# An antibody Fv against a cyanobacterial core-binding domain

The starting design was an antibody Fv set against a largely helical patch on a core-binding (CB) domain-containing protein from Cyanophyceae. The modelled complexes and the binding outcomes drawn from them were all computed, and none was measured.

Target sequence: MATDAFRKEFETYLAQFENYLLTRLRLGTVRQHMAVIRMLIDYLCWDCQVAGFSQIKRGMVCSKFRRWHCGHTGDLESQVKTSVKKFFMYLIECHQIPIGQDVIKGLEIKLKSRGEAQN

Starting design: VH: QVQLVQSGAEVKKPGASVKLSCKASGFTFSDSVISWVRQAPGQGLEWMGEIDLAYDRINYAQKFQGRVTITADTSTSTAYMELSSLRSEDTAVYYCARLYSVEDDGLGFGDANYFDSWGQGTLVTVSS VL: DIQMTQSPSSLSASVGDKVTITCHASQGIMKLLAWYQQKPGKAPKPLIYAASKLQSGVPSRFSGGGSGADYTLTISSLQPEDFATYYCQQNIQLPFTFGQGTKVEIK

In silico complex, binder last:
Amino acid sequence: MATDAFRKEFETYLAQFENYLLTRLRLGTVRQHMAVIRMLIDYLCWDCQVAGFSQIKRGMVCSKFRRWHCGHTGDLESQVKTSVKKFFMYLIECHQIPIGQDVIKGLEIKLKSRGEAQN
Amino acid sequence: QVQLVQSGAEVKKPGASVKLSCKASGFTFSDSVISWVRQAPGQGLEWMGEIDLAYDRINYAQKFQGRVTITADTSTSTAYMELSSLRSEDTAVYYCARLYSVEDDGLGFGDANYFDSWGQGTLVTVSS
Amino acid sequence: DIQMTQSPSSLSASVGDKVTITCHASQGIMKLLAWYQQKPGKAPKPLIYAASKLQSGVPSRFSGGGSGADYTLTISSLQPEDFATYYCQQNIQLPFTFGQGTKVEIK
């Protein structure tokens, strides 16, 4: 299927992203981010039938996947958004992958308070 | 004040192993990341692997996977690198270096890393 | 693995000359690049980290720049102690990789 080719490409970049995270984050944090993104590819391929990076829509990631993931894991919504944003920004900056700007905007933490920071 | 002092030069035959040491001072060794980088005569620099002592995490360059072993002894603040099944192309100066991380204030893409302190190097000569 | 390609491989220059060395990465590296100076028989010495930030004690005649995949090291007025080999190095992802080096020689 066309999703098999997309999944293989996605997993190739995910391995490179792990090598990127390992140079700047502690192993536990790296594992947390990688776990989120591994579930994302499953969701995009199985539930959304995505076959290319340009087919990723804001609603798939910023609401449907986020709610699904948080419901299964108990992870905070801000943590899920952080992981996905880090991966998509890596794809854009390092590999020029066409992730829509509206998708990136949907992954931003909206209510930033004094002294609060995402992981 | 940060200092990395390496063990002396070695002469080995093909098929042998070598174990080099790198004694650290002037910083908290148990929180550091120590890499090994080699340089063949007249050639450039080649990263071999690292040990992250805070988490006992070890990463090797794939080229050396299976031949290199990086260890450390925090009680003596000493890192070690062992290279097995030596070949003539392993003739090189071997450096240990501390990976230093500087916080990046940008978009949160992580810290900038670089090798801020290097040992004096250890020449390993492999000849038949 | 990220391939780092320096240009030129060597150059001859006189004291007082402006020297520019380029470094090309096989992908974007988000300015996570360092420059090192190495003199014969000595360990490399850090000059610049994060593409443009000078290491403590490095003279202001050294500067770095660039973004994406393309970076430069500039020595604004070459001094006798600057004749050495220069290496760029990406530190964005494992394995860390170095450029092949640029030897700066006296003319």

Numbering is sequential along each chain. Binder residues are marked HC (heavy chain) or LC (light chain), and unmarked residues belong to the target.

CDR-L3 lay along the helix bearing N19, Y20, T23 and R24, making hydrogen bonds largely through its own backbone. In CDR-L1, LC M30 rested against Y20, Y90, E93 and C94, while LC G28 formed a main-chain bond with C94. CDR-H3 reached Y20, T23, R24 and M89, and CDR-H2 met L22 and the loop residue R26. Each design was compared with the baseline, the best design up to that point.

## The helix around T23 and R24

The first mutation, LC N91→D in CDR-L3, ranked worse than the starting design. The asparagine had bonded to R24 through its backbone. A carboxylate might seem a natural partner for that arginine, but the variant could not be placed on the target with confidence, leaving no contacts to explain the result.

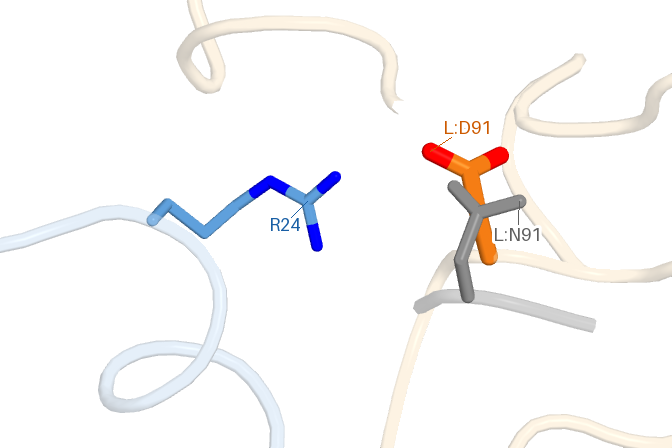
LC N91→D beside target R24, with the old side chain in gray, the new one in orange and target residues in blue. These views use one predicted model apiece and draw its polar contacts as dashes; the text follows the consensus of the predictions, so the two can differ.

HC N113→V in CDR-H3 was also predicted to bind more weakly. The asparagine side chain had made a hydrogen bond to the backbone of T23, which valine cannot do. That loss may have mattered in this baseline, although no reliable pose emerged to confirm it.

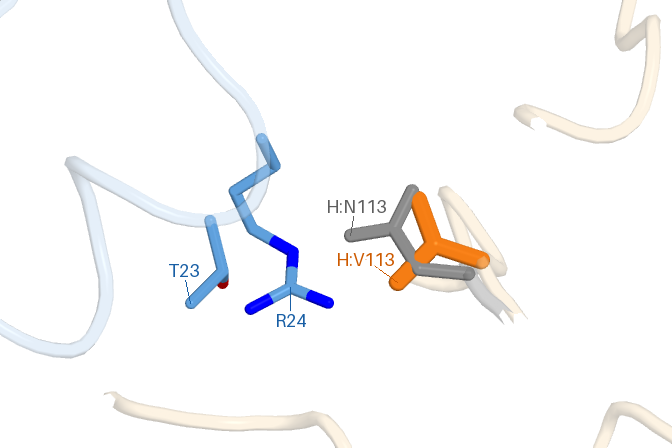
HC N113→V, laid onto the earlier pose, near target T23 and R24.

For LC L94→P/LC F96→W, the predicted effect was negative. Both original CDR-L3 residues had leaned on T23, and LC L94 had also touched N19 and bonded to it through the main chain. Proline lacks a backbone NH, and tryptophan needs more room than phenylalanine. Either could have disturbed the loop, but the binding mode was uncertain and the mutations were not separated.

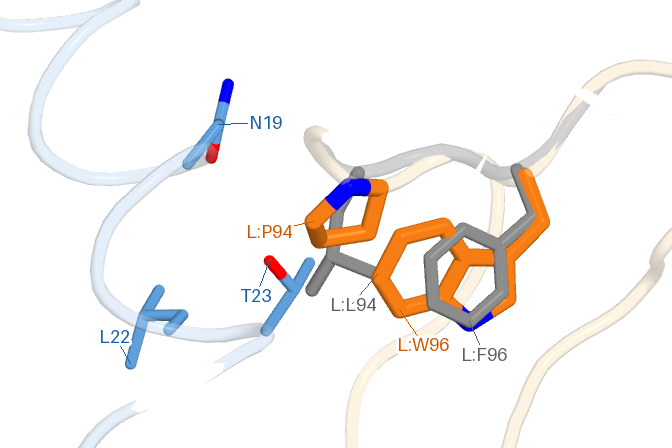
LC L94→P/LC F96→W, laid onto the earlier pose, with target N19, L22 and T23.

The design HC R57→V/HC D111→Q/LC F96→T was less likely to bind, by the model. Beforehand, HC R57 in CDR-H2 had bonded to the backbone of L22, the backbone of HC D111 in CDR-H3 had bonded to R24, and LC F96 had covered T23. Valine gave up the polar reach of arginine and threonine gave up an aromatic surface, but with no dependable structure the cause remained open.

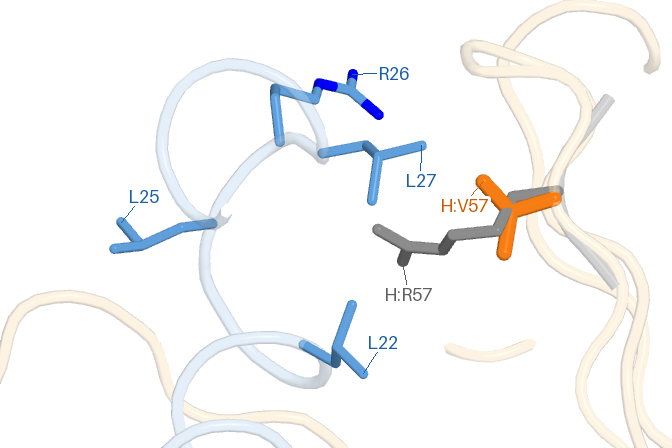
HC R57→V, laid onto the earlier pose, near target L22, L25, R26 and L27.

## The edges at R26 and H95

HC Y55→S in CDR-H2 ranked worse. The tyrosine ring had lain against R26, and serine was probably too short to replace it. The variant's position on the target was unresolved.

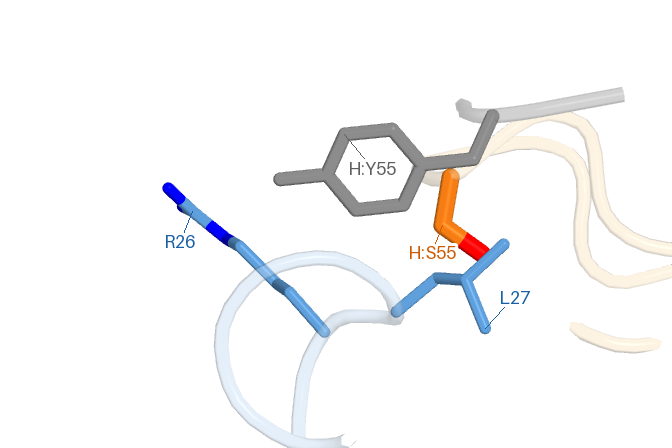
HC Y55→S near target R26 and L27.

At the other edge, LC Q27→L in CDR-L1 had a negative predicted effect. Glutamine had rested on H95, and the leucine variant gave no trustworthy pose. A polar side chain may suit this rim better than a hydrophobic one.

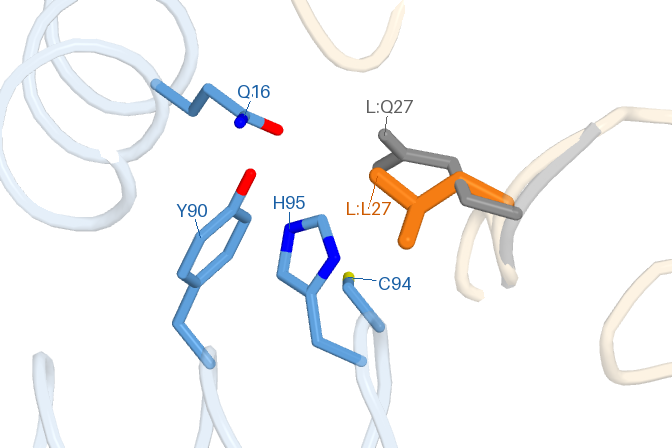
LC Q27→L, laid onto the earlier pose, with target Q16, Y90, C94 and H95.

HC Y55→K was predicted to bind more tightly and became the baseline. Where tyrosine had touched only R26, lysine lay against both L25 and R26, and the backbone of neighbouring HC A54 gained a hydrogen bond to R26. Meanwhile, LC M30 lost its contact with Y20 and LC N91 lost its bond to R24. Placing lysine beside arginine looks unfavorable on charge alone, but its long, flexible hydrocarbon stem may have followed this loop better than either a rigid ring or a short serine.

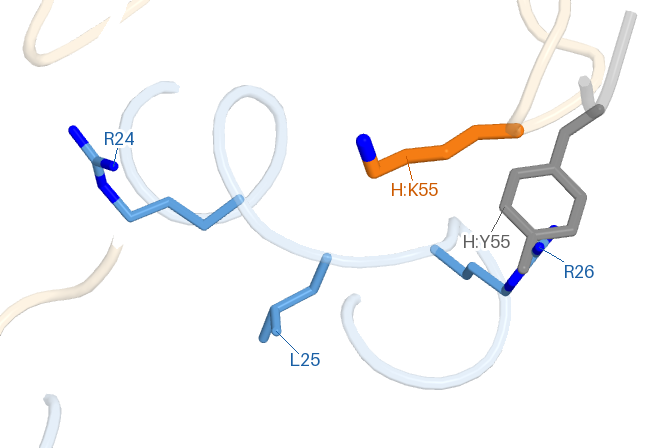
HC Y55→K with target R24, L25 and R26, the old binder laid onto the new pose.

## CDR-H3 and CDR-L3 around R24

HC D111→T ranked better and was carried forward alongside HC K55. Both aspartate and threonine bonded to R24 through their backbone, so the contacts did not explain the gain. The result did suggest that this position had no need of a negative charge.

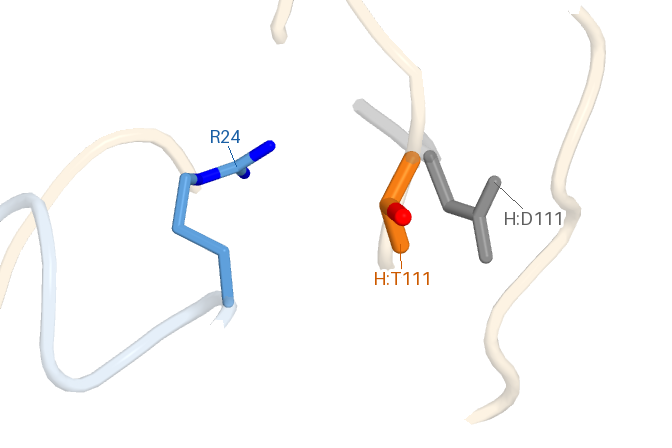
HC D111→T beside target R24.

Tried again on this baseline, LC N91→D ranked far worse. The asparagine now only grazed T23 and R24, whereas aspartate formed both a backbone hydrogen bond and a salt bridge with R24, and HC F109 gained contact with K86. However, LC L94 lost its main-chain bond with N19 and its contact with L22. The ion pair may not have repaid the cost of stripping water from a carboxylate and shifting CDR-L3. Aspartate had now been disfavored in two backgrounds, despite the apparent charge match.

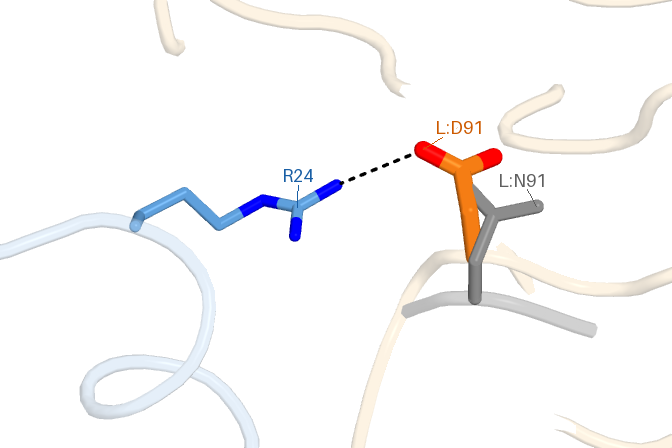
LC N91→D beside target R24.

The combination HC S101→Q/LC I92→L/LC L94→K was more likely to bind, by the model, and replaced the baseline. In CDR-H3, HC Q101 just brushed T23, where serine had made no lasting contact. LC L92 kept the contact that isoleucine had with Y20 and added C94, while its backbone bond moved from T23 to R24. LC K94 still rested on T23 but no longer on L22, and its backbone bonded to N19 and T23 in place of the earlier main-chain pairing with N19.

Elsewhere, HC L107 settled against M89 and Y90 and made a backbone bond to K86. The bonds from HC T111 to R24 and from HC N113 to T23 disappeared, as did a contact between LC Q27 and C94. A closer fit of leucine between Y20 and C94 was one plausible contribution, but no single mutation could be credited.

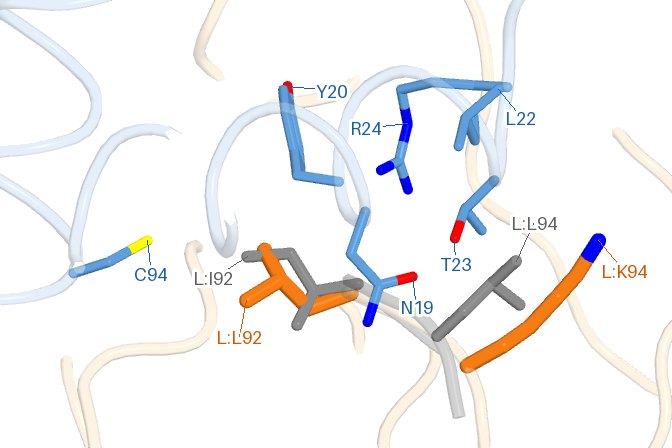
LC I92→L/LC L94→K with target N19, Y20, L22, T23, R24 and C94.

## The heavy-chain loops over Y20 and L25

HC R57→G/HC F109→L was predicted to bind far more weakly. The arginine had touched L22 and bonded to the backbones of L22 and L25, and glycine kept none of this. The CDR-H3 phenylalanine had sat among Y20, L21, R24, L25, H33 and K86, of which leucine reached only Y20 and K86. HC T111 regained its bond to R24, but the HC A54 bond to R26, the HC K55 contact with L25 and the HC L107 bond to K86 were lost. With both loops changed, either mutation could have been responsible.

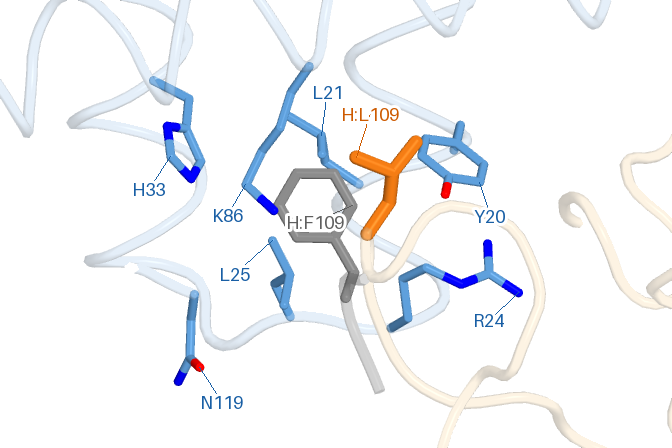
HC F109→L among target Y20, L21, R24, L25, H33 and K86.

HC F109→V alone ranked about the same as the baseline and was not kept. Valine gave up nearly all of the ring's contacts, scarcely reaching Y20, and HC L107 lost its bond to K86. The ring's extensive packing was therefore apparently dispensable. This pointed to the loss of HC R57 as the likelier problem in the previous design, without proving it.

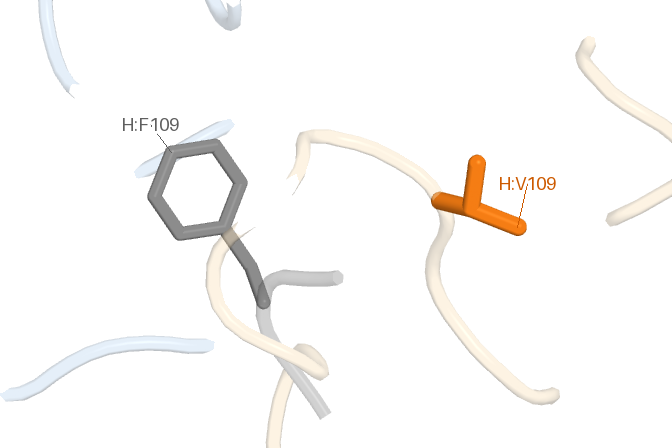
HC F109→V, with the old binder laid onto the new pose and no target residue close enough to be drawn.

HC K55→R left predicted binding essentially unchanged, so lysine stayed. Arginine retained the contact with R26 and exchanged packing on L25 for a hydrogen bond to the backbone of R24. Both long, flexible, basic side chains seemed to suit this spot.

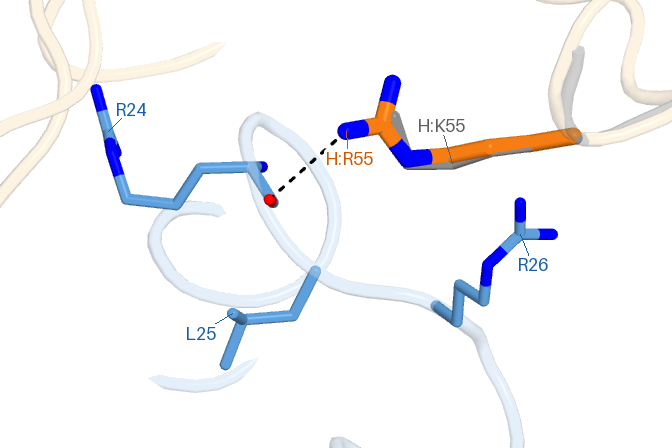
HC K55→R with target R24, L25 and R26.

## The surface around Y20 and C94

The predicted effect of HC K55→Y/LC L92→F/LC L94's restoration, LC K94→L, was strongly negative. In the baseline, HC K55 had covered L25 and R26, LC L92 had fitted against Y20 and C94, and LC K94 had held N19 and T23. The variant had no well-defined pose. Undoing the favorable lysine at HC 55 probably cost something, and phenylalanine may have crowded LC 92, but the contributions could not be separated.

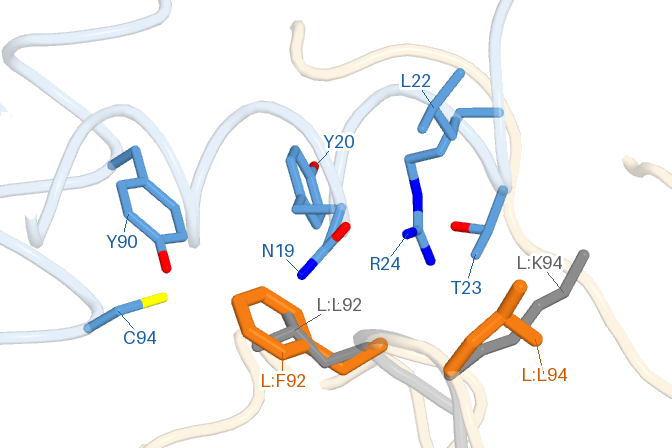
LC L92→F/LC K94→L with target N19, Y20, T23, R24, Y90 and C94.

HC F109→N/LC F96→V ranked worse. The asparagine touched and hydrogen-bonded to Y20 but lost the ring's other contacts, while LC V96 no longer reached T23. LC M30 gained contact with Y90, and HC L107 left M89 and Y90. Since a small side chain had been tolerated at HC 109, the cost may have come from the polarity of asparagine or from uncovering T23.

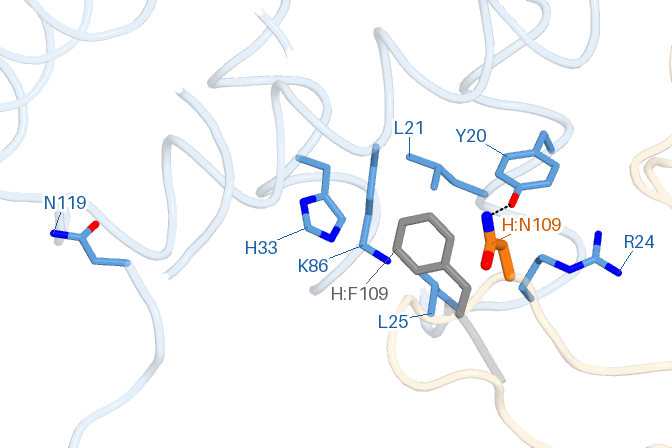
HC F109→N among target Y20, L21, R24, L25, H33 and K86.

HC N113→L/LC Q93→M was predicted to bind more tightly and became the baseline. In CDR-L3, glutamine had touched only N19, whereas methionine extended across N19, Y20 and Y90. A flexible, nonpolar thioether is well suited to aromatic neighbours. HC L113 merely skimmed T23 and R24, as asparagine had. Unlike the earlier valine mutation, it had no hydrogen bond to sacrifice, because that bond was already gone. HC T111 recovered its bond to R24, while HC L107 lost M89 and Y90 and HC F109 lost Y20. The contacts pointed to methionine as the source of the gain, though it was never tried alone.

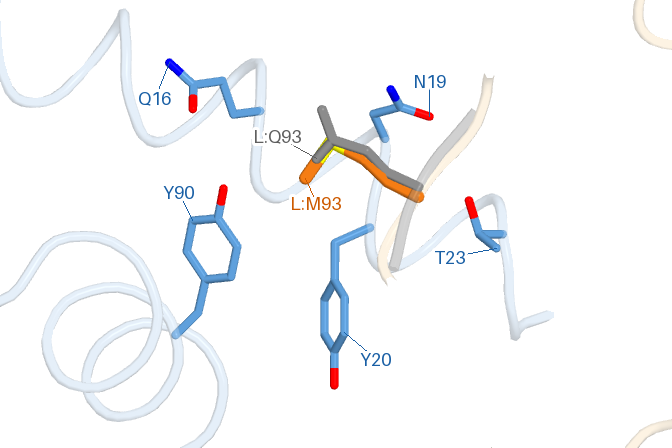
LC Q93→M with target Q16, N19, Y20, T23 and Y90.

LC L92→Y ranked far worse and was discarded. Leucine had nestled against Y20 and C94 with its backbone bonded to R24. In the variant the Fv took a different pose, with tyrosine resting on W68 and bonding through its backbone to W68 and H72. The original site probably had too little room for an aromatic ring, consistent with the design that carried phenylalanine here.

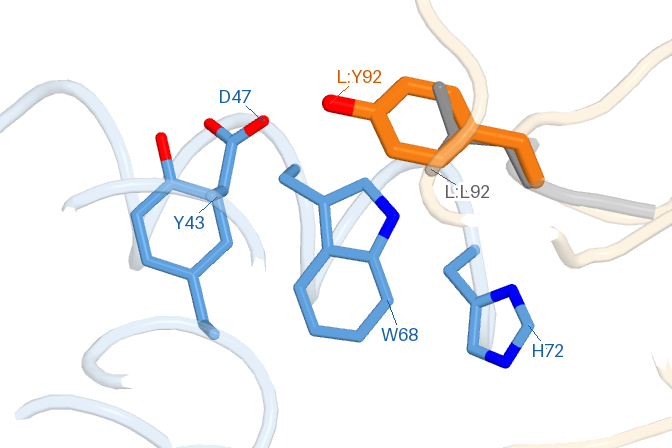
LC L92→Y with target Y43, D47, W68 and H72, the old binder laid onto the new pose.

## The interface as a whole

The best design overall carried HC Y55→K/HC S101→Q/HC D111→T/HC N113→L and LC I92→L/LC Q93→M/LC L94→K. It ranked far better than the start, and its interface was modelled with confidence.

Final design: VH: QVQLVQSGAEVKKPGASVKLSCKASGFTFSDSVISWVRQAPGQGLEWMGEIDLAKDRINYAQKFQGRVTITADTSTSTAYMELSSLRSEDTAVYYCARLYQVEDDGLGFGTALYFDSWGQGTLVTVSS VL: DIQMTQSPSSLSASVGDKVTITCHASQGIMKLLAWYQQKPGKAPKPLIYAASKLQSGVPSRFSGGGSGADYTLTISSLQPEDFATYYCQQNLMKPFTFGQGTKVEIK

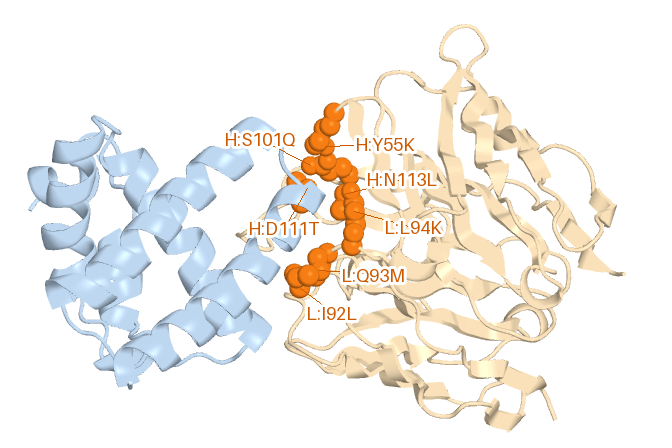
The final complex, with the target in pale blue, the binder in pale orange and side chains that differ from the start as orange spheres.

The predictions favored a CDR-L3 whose backbone, at LC 91, 92 and 94, bonded to N19, T23 and R24, supported by the backbones of HC T111 at R24 and LC G28 at C94. On the neighbouring surface of Y20, Y90 and C94, they favored nonpolar, nonaromatic side chains, namely LC M30, L92 and M93. LC K94 and F96 lay over T23, and every design that replaced LC F96 ranked worse, though always in company with other mutations.

At the L25 and R26 loop, the predictions favored a long, flexible lysine or arginine at HC 55. They also supported keeping HC R57 to bond with the target backbone, again on evidence from combined mutations. HC F109, which ended up against M89 and E93, appeared less critical, since valine had been tolerated there.

The choices to avoid, by the model, were aspartate at LC 91 despite its salt bridge to R24, an aromatic ring at LC 92, serine at HC 55 and leucine at LC 27, and more tentatively proline at LC 94. Overall, well-fitted side chains and backbone hydrogen bonds were favored over pairing an acid with R24.